Biochemist: The target is a ferritin/DPS protein domain-containing protein from a Planctomycetaceae bacterium: MAETKISSQLNDLLIQIGRSFLQYVDESWPWVSTAEQESRQTLEDLAANQRESVGALARLLNEYGHFIDFGTYPTVYTSLHYVDVEFLLDQLEQNQAMIVKVCESTATTVQSDSVSANLLRDIAIAEQRRLDELRKLAAK

The starting minibinder is: SDFYDLSEEEREELIDELIDFRAERFVDRMFGDDGFSPAERRRQREGLRAQPRLPEDVYEDLYRALQ

Backbone model:
């Protein structure tokens, strides 16, 4: 019961990160102009880096014997195409900030399992670094 | 081989192939090559295919980039 609930919490977090707006934007990147190539490269690198967090969650869930549900992207993301880069970066920042918050709250929720809690604290740090990078990109 | 020179059916097949290609790449990158059964990988690719499609001109841009 408690282990099943912890695995469910971990899977919910996996979906939040793996179906983040950063992952969605990386999947749909062909829209950018030549002048936005540096932003695209940075976003591509951040998305690749973020997939390491998803992989770590997936491996732990697999070790726990949990049947992993990777979820789906929120349908609202399809309505955010063809916005200017400034608006896109603002939306990316907002989504990433929520992910950091969810990582931190989930780590507290699962603190009875030190393996899960330690992993989530490490992921929260990584997601915070990605948020910091997005904020730097937006300031340019 | 312009994307819009294709028939509607040919474009739909191409979009399906592009979705499948990106789903396979996503699963491979997300999980690496370790630990997951073929059935789990297949289920994840199916989930990615169930996502709402992107606007058609996004697929046109992706197609051109892969040429």
């Amino acid at each position: 019961m408690a282990e099943t609930k912890i695995s469910s919490q971990l899977n919910d977090l996996l979906i939040q990160i793996g179906r983040s707006f950063l992952q969605y934007v990386d999947e749909s990147w062909p829209w950018v102009s030549t002048a936005e190539q540096e932003s695209r490269q940075t976003l591509e690198d951040l998305a690749a880096n973020q997939r390491e967090s998803v992989g770590a969650l997936a491996r732990l869930l697999n070790e726990y014997g949990h049947f992993i549900d990777f979820g789906t992207y929120p349908t609202v993301y399809t309505s955010l195409h063809y916005v200017d880069v400034e608006f896109l970066l603002d939306q990316l920042e907002q989504n990433q900030a929520m992910i950091v918050k969810v990582c931190e709250s989930t780590a507290t929720t699962v603190q009875s399992d030190s393996v899960s809690a330690n992993l989530l604290r490490d992921i929260a740090i990584a997601e915070q670094r990605r948020l910091d990078e997005l904020r730097k990109l937006a300031a340019k | 081989s312009d994307f819009y020179d294709l028939s509607e059916e040919e474009r739909e097949e191409l979009i399906d192939e592009l979705i499948d290609f990106r789903a396979e790449r996503f699963v491979d990158r997300m999980f690496g090559d370790d630990g997951f059964s073929p059935a789990e990988r297949r289920r994840q690719r199916e989930g990615l295919r169930a996502q709402p499609r992107l606007p058609e001109d996004v697929y046109e841009d992706l197609y051109r980039a892969l040429q």

Structural biologist: Every structure and binding outcome here is predicted rather than measured.

Biochemist: First round, M30K+G35L in the binder: good idea or bad idea for binding?

Structural biologist: Bad idea; predicted binding drops. Helix 1 gains a positive charge and a loop loses a flexible glycine. Neither design is placed reliably on the target, so contacts can't explain it.

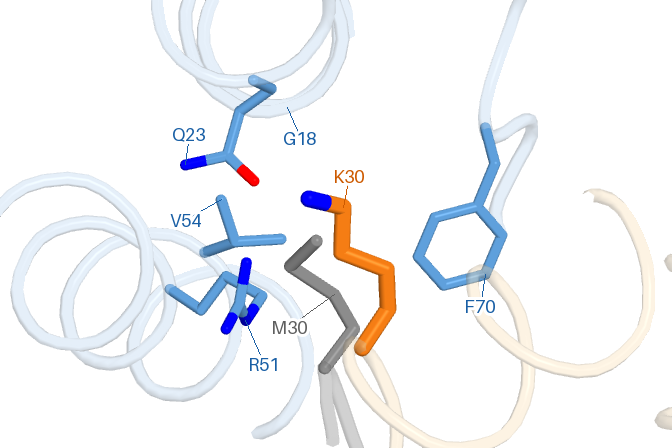
M30K near target G18, Q23, R51, V54 and F70, with the old side chain gray, the new one orange and target residues blue. Throughout, dashed lines are the polar contacts of just the one model drawn; some don't hold up in repeat predictions, and the text doesn't count them.

Biochemist: Would M30F bind better or worse than the starting design?

Structural biologist: Worse, by prediction. A rigid ring replaces flexible methionine in helix 1, again with no dependable binding mode to interpret.

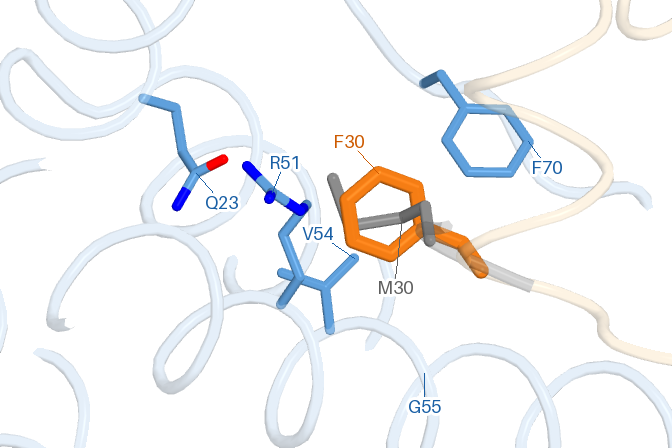
M30F near target Q23, R51, V54, G55 and F70.

Biochemist: Does R43L+R53F improve or worsen binding?

Structural biologist: It worsens computed binding. Arginines in helix 2 and a loop become hydrophobic residues, but the placement remains too uncertain to suggest a cause.

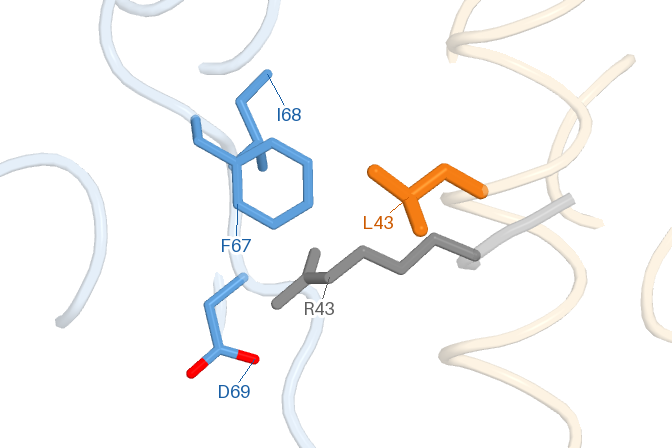
R43L near target F67, I68 and D69.

Biochemist: Is complex formation favoured or disfavoured by Q44Y?

Structural biologist: Strongly favoured in the prediction, making this the current lead. The binder now has a well-defined position. From helix 2, Y44 rests against target F67, I68 and F70 and hydrogen-bonds to the I68 backbone. Tyrosine probably suits this loop because its ring covers hydrophobic side chains while its hydroxyl satisfies the main chain.

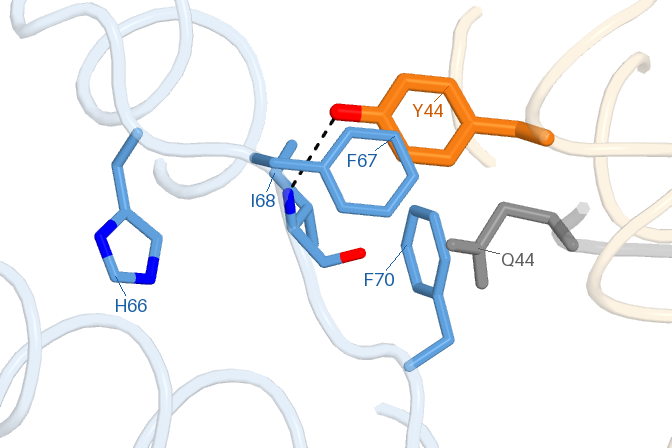
Q44Y with target H66, F67, I68 and F70.

Biochemist: Does binding survive R22H+G47A intact?

Structural biologist: Yes, and predicted binding improves, so both are kept. In helix 1, R22 formed a salt bridge with target E27 but sat near the target's positive R19. H22 hydrogen-bonds to E27, probably with less repulsion. In helix 2, A47 meets target F67, where glycine had no stable contact. Binder L54, P55 and D57 also gain target T72, T75 and T78, respectively, while binder Q51 loses its hydrogen bond to R19. Neither replacement can be credited alone.

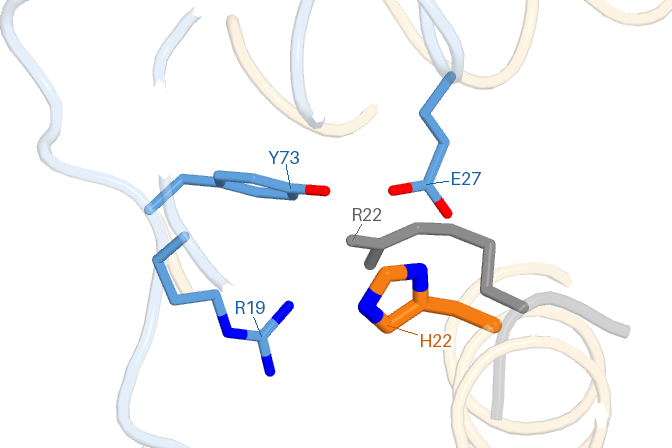
R22H with target R19, E27 and Y73.

Biochemist: R43K: good idea or bad?

Structural biologist: Neither, really. Predicted binding holds steady, and R43 stays. Both side chains lie against target F67 from helix 2, presumably using their similar hydrocarbon stems.

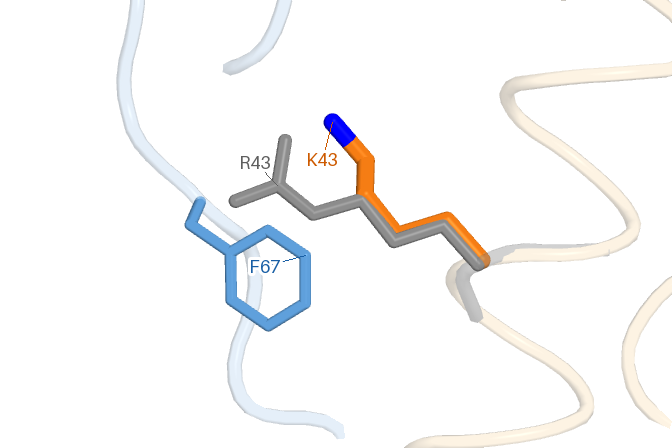
R43K beside target F67.

Biochemist: Would M30F+L48Y+V58S bind better or worse than the current lead?

Structural biologist: Far worse, as modelled, with no reliable placement left. Binder M30 touched target R51 and V54, L48 in helix 2 touched target F70, and V58 in helix 3 touched target T78. Larger rings might crowd the interface, or serine might supply too little packing; the effects aren't separable.

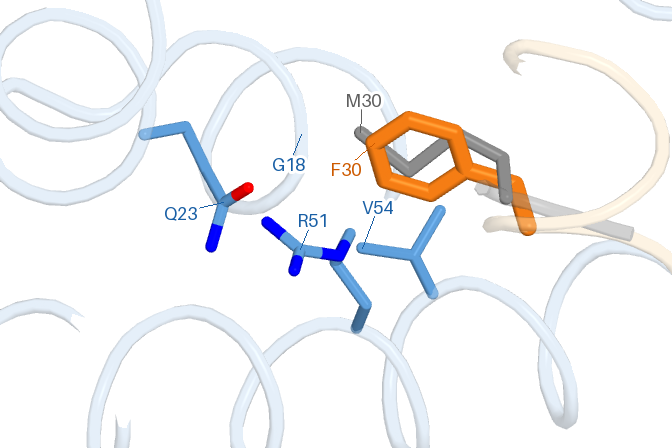
M30F near target G18, Q23, R51 and V54.

Biochemist: Can you tell me whether E40N improves or worsens binding?

Structural biologist: It sharply worsens predicted binding, and the binder's position becomes uncertain. E40, in helix 2, only grazed target N62, so contacts hardly explain this. Asparagine's shorter reach or lower helix propensity might matter.

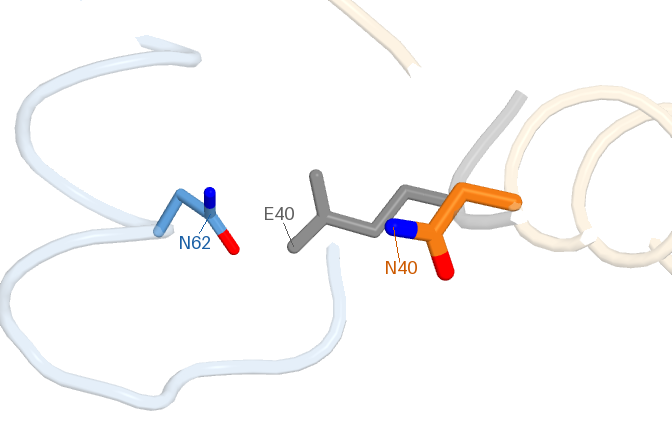
E40N, overlaid on the earlier design's pose, near target N62.

Biochemist: Is complex formation favoured or disfavoured by E40Q+L48I+L62F?

Structural biologist: Favoured in the model, and all three join the current lead. Q40 hydrogen-bonds to target N62, which glutamate only brushed; an amide can both donate and accept. I48 keeps leucine's contact with target F70. In helix 3, L62 touched only target E27, whereas the broader F62 also reaches target S28 and Y73. The gain could come from any of them.

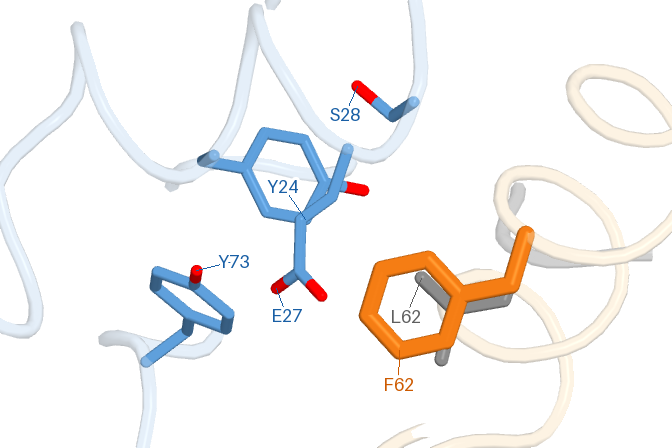
L62F with target Y24, E27, S28 and Y73.

Biochemist: Does binding survive R45Y intact?

Structural biologist: Yes, it's predicted to stay about level, and R45 remains. Neither residue at this helix 2 position steadily touches the target. Binder L54 leaves target T72 and binder D61 loses its hydrogen bond to target Y24, apparently at little cost.

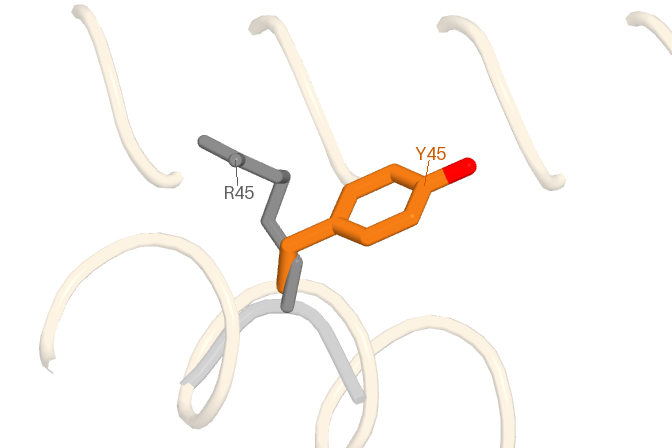
R45Y, with no target residue close enough to draw.

Biochemist: Is M30F+D34A a good idea or a bad one?

Structural biologist: A bad one; expected affinity falls. F30 keeps methionine's contacts with target R51 and V54 and adds G18 and Q23. Loop residue A34 grazes target R59, where aspartate had no stable partner. Binder P55 gains target T78 as L54 loses target T72. The contacts don't explain the drop, but touching more residues evidently needn't help.

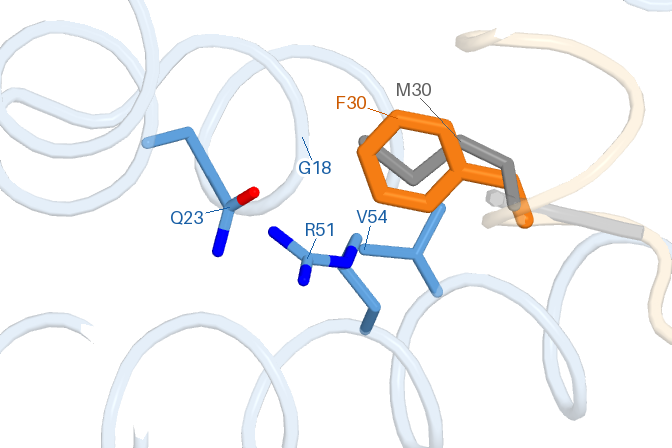
M30F with target G18, Q23, R51 and V54.

Biochemist: Would D33R+I48L bind better or worse than the current lead?

Structural biologist: Far worse, by prediction. Binder loop position 33 has no lasting contact either way. Residue 48 leaves target F70 and only skims T72, while binder L54, P55 and D61 lose their links to target T72, T75 and Y24. Isoleucine's branching may seat this region better, but leucine reached F70 in earlier designs, and the charge reversal could contribute.

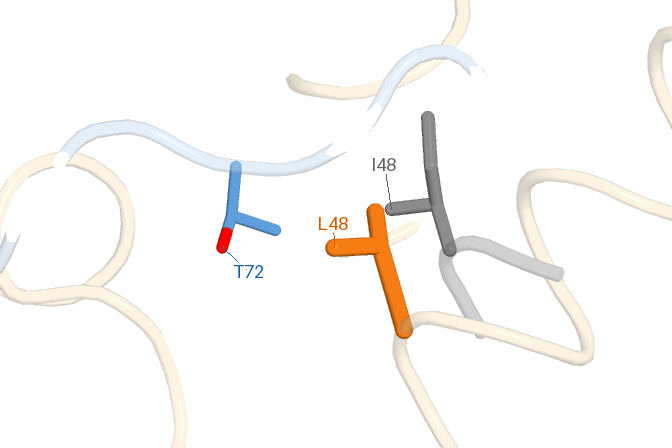
I48L near target T72, with the old binder overlaid on the new pose.

Biochemist: Does F26W+M30H improve or worsen binding?

Structural biologist: It worsens modelled binding. In helix 1, W26 keeps phenylalanine's contacts with target R19 and F70 and adds G18, while H30 retains target R51 and V54. No lost contact explains it; tryptophan may be too bulky, or histidine too polar.

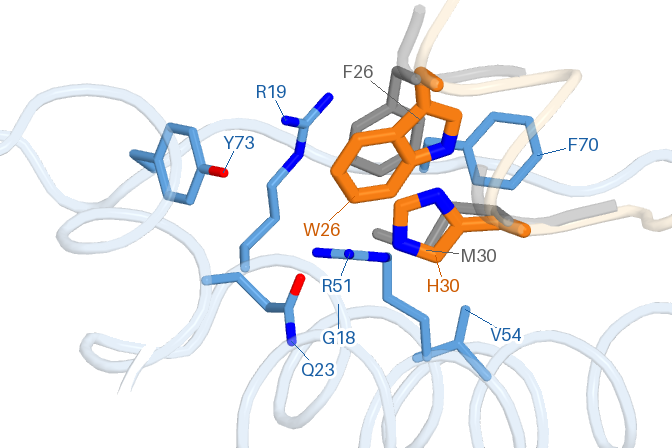
F26W+M30H with target G18, R19, R51, V54 and F70.

Biochemist: Is complex formation favoured or disfavoured by E60A+F62Y?

Structural biologist: Neither; it's computed to be about the same, so the current lead stands. In helix 3, A60 gives up a marginal contact with target Y82. Y62 still touches target E27 and S28, losing Y73 but hydrogen-bonding to E27, as binder H22 stops doing so. Binder M30 gains target G18 and F70, while L54 and P55 leave target T72 and T75. These exchanges may cancel.

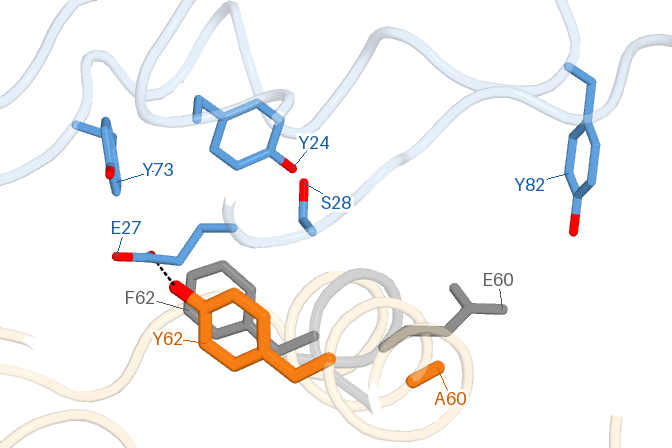
E60A+F62Y with target Y24, E27, S28, Y73 and Y82.

Biochemist: Does binding survive F31L+D33R+D34A intact?

Structural biologist: Yes, essentially intact in the prediction, though none is adopted. In helix 1, the smaller L31 keeps target F70 but loses A58. In the previously unengaged loop positions, R33 finds no partner and A34 brushes target R59. Binder M30 gains target G18 and Q23, and Q51 hydrogen-bonds to target R19, perhaps offsetting packing lost by binder A47, L54 and P55. D33R is therefore tolerable, at least in this combination.

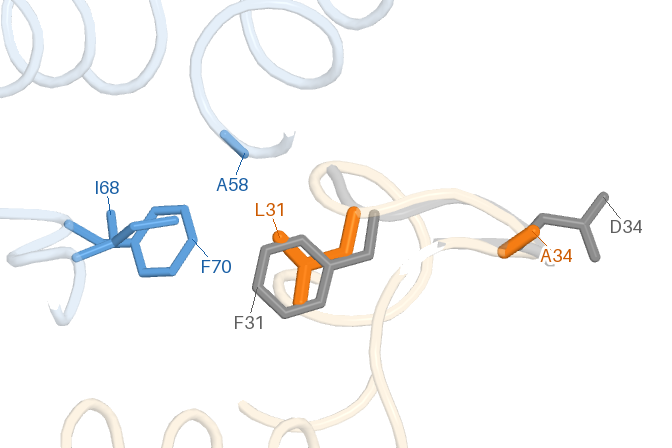
F31L and D34A with target A58, I68 and F70.

Biochemist: F26L: good idea or bad?

Structural biologist: Neither; expected affinity holds steady, and F26 stays. Leucine loses target R19 but keeps F70, which binder M30 now touches too. A hydrophobic side chain seems sufficient here, even without a ring.

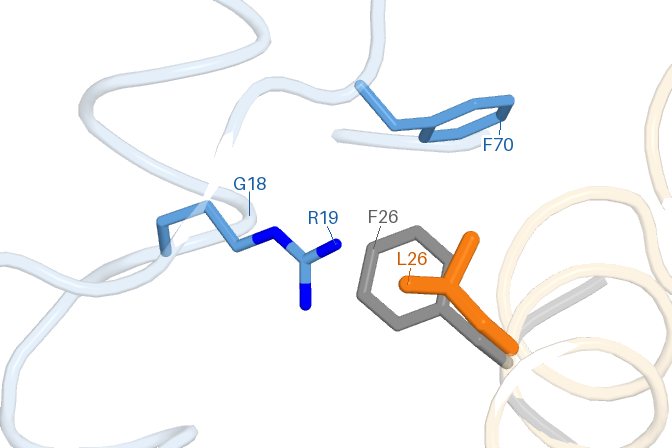
F26L with target G18, R19 and F70.

Biochemist: Would Y44L bind better or worse than the current lead?

Structural biologist: Far worse in the model, and the binder loses its defined placement. Tyrosine covered target F67, I68 and F70 and hydrogen-bonded to the I68 backbone. Hydrophobicity alone seems insufficient, though this round can't separate the ring's contribution from the hydroxyl's.

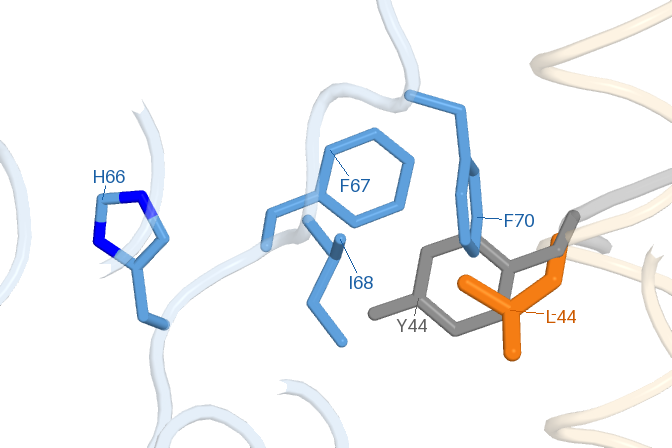
Y44L near target H66, F67, I68 and F70.

Biochemist: Does F26E+D57L improve or worsen binding?

Structural biologist: It worsens predicted binding. Binder E26 trades packing against target R19 and F70 for a salt bridge to R19, close to the target's negative E27. In helix 3, L57 keeps target T78 and adds H81; binder M30 and F31 gain target F70 and I68, respectively. Repulsion and lost packing may outweigh those gains, but D57L could share responsibility.

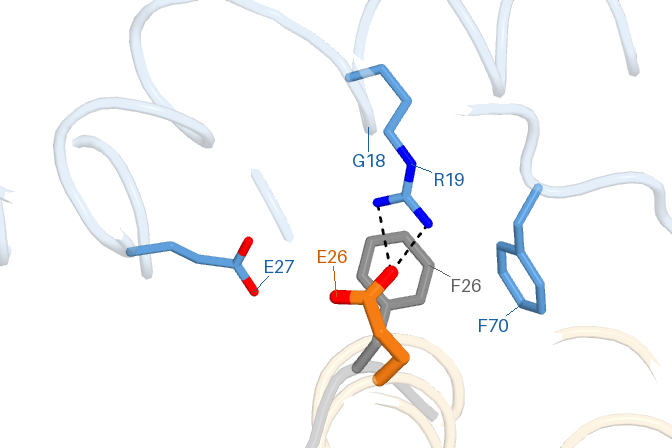
F26E with target G18, R19, E27 and F70.

Biochemist: Which design comes out best overall?

Structural biologist: The one carrying R22H+E40Q+Q44Y+G47A+L48I+L62F, predicted to bind far better than the start: SDFYDLSEEEREELIDELIDFHAERFVDRMFGDDGFSPAQRRRYREAIRAQPRLPEDVYEDFYRALQ

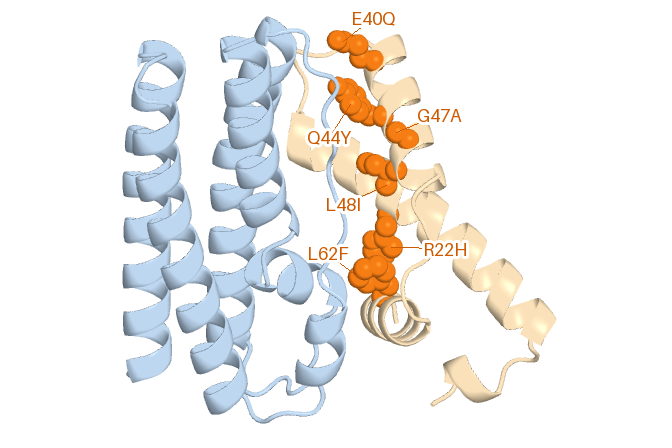
The final complex, with the target pale blue, the binder pale orange and side chains that differ from the start as orange spheres.

Biochemist: So what does this target want from a binder?

Structural biologist: Above all, the predictions favour tyrosine at binder position 44, against the target's F67, I68 and F70 loop and hydrogen-bonded to its backbone. Binder F26, F31, F36, A47 and I48 surround that patch with hydrophobic surface. Leucine also serves at 26, and either arginine or lysine at 43.

They also favour binder methionine at 30 against target R51 and V54, histidine at 22 beside target E27, glutamine at 40 reaching target N62, and an aromatic ring at 62 over target E27 and S28, although those last three arrived in combined replacements.

They disfavour leucine at 44 and asparagine at 40. Every variant replacing M30 also fares worse, and combined replacements suggest caution with an acid or tryptophan at 26, or anything that draws residue 48 away from target F70.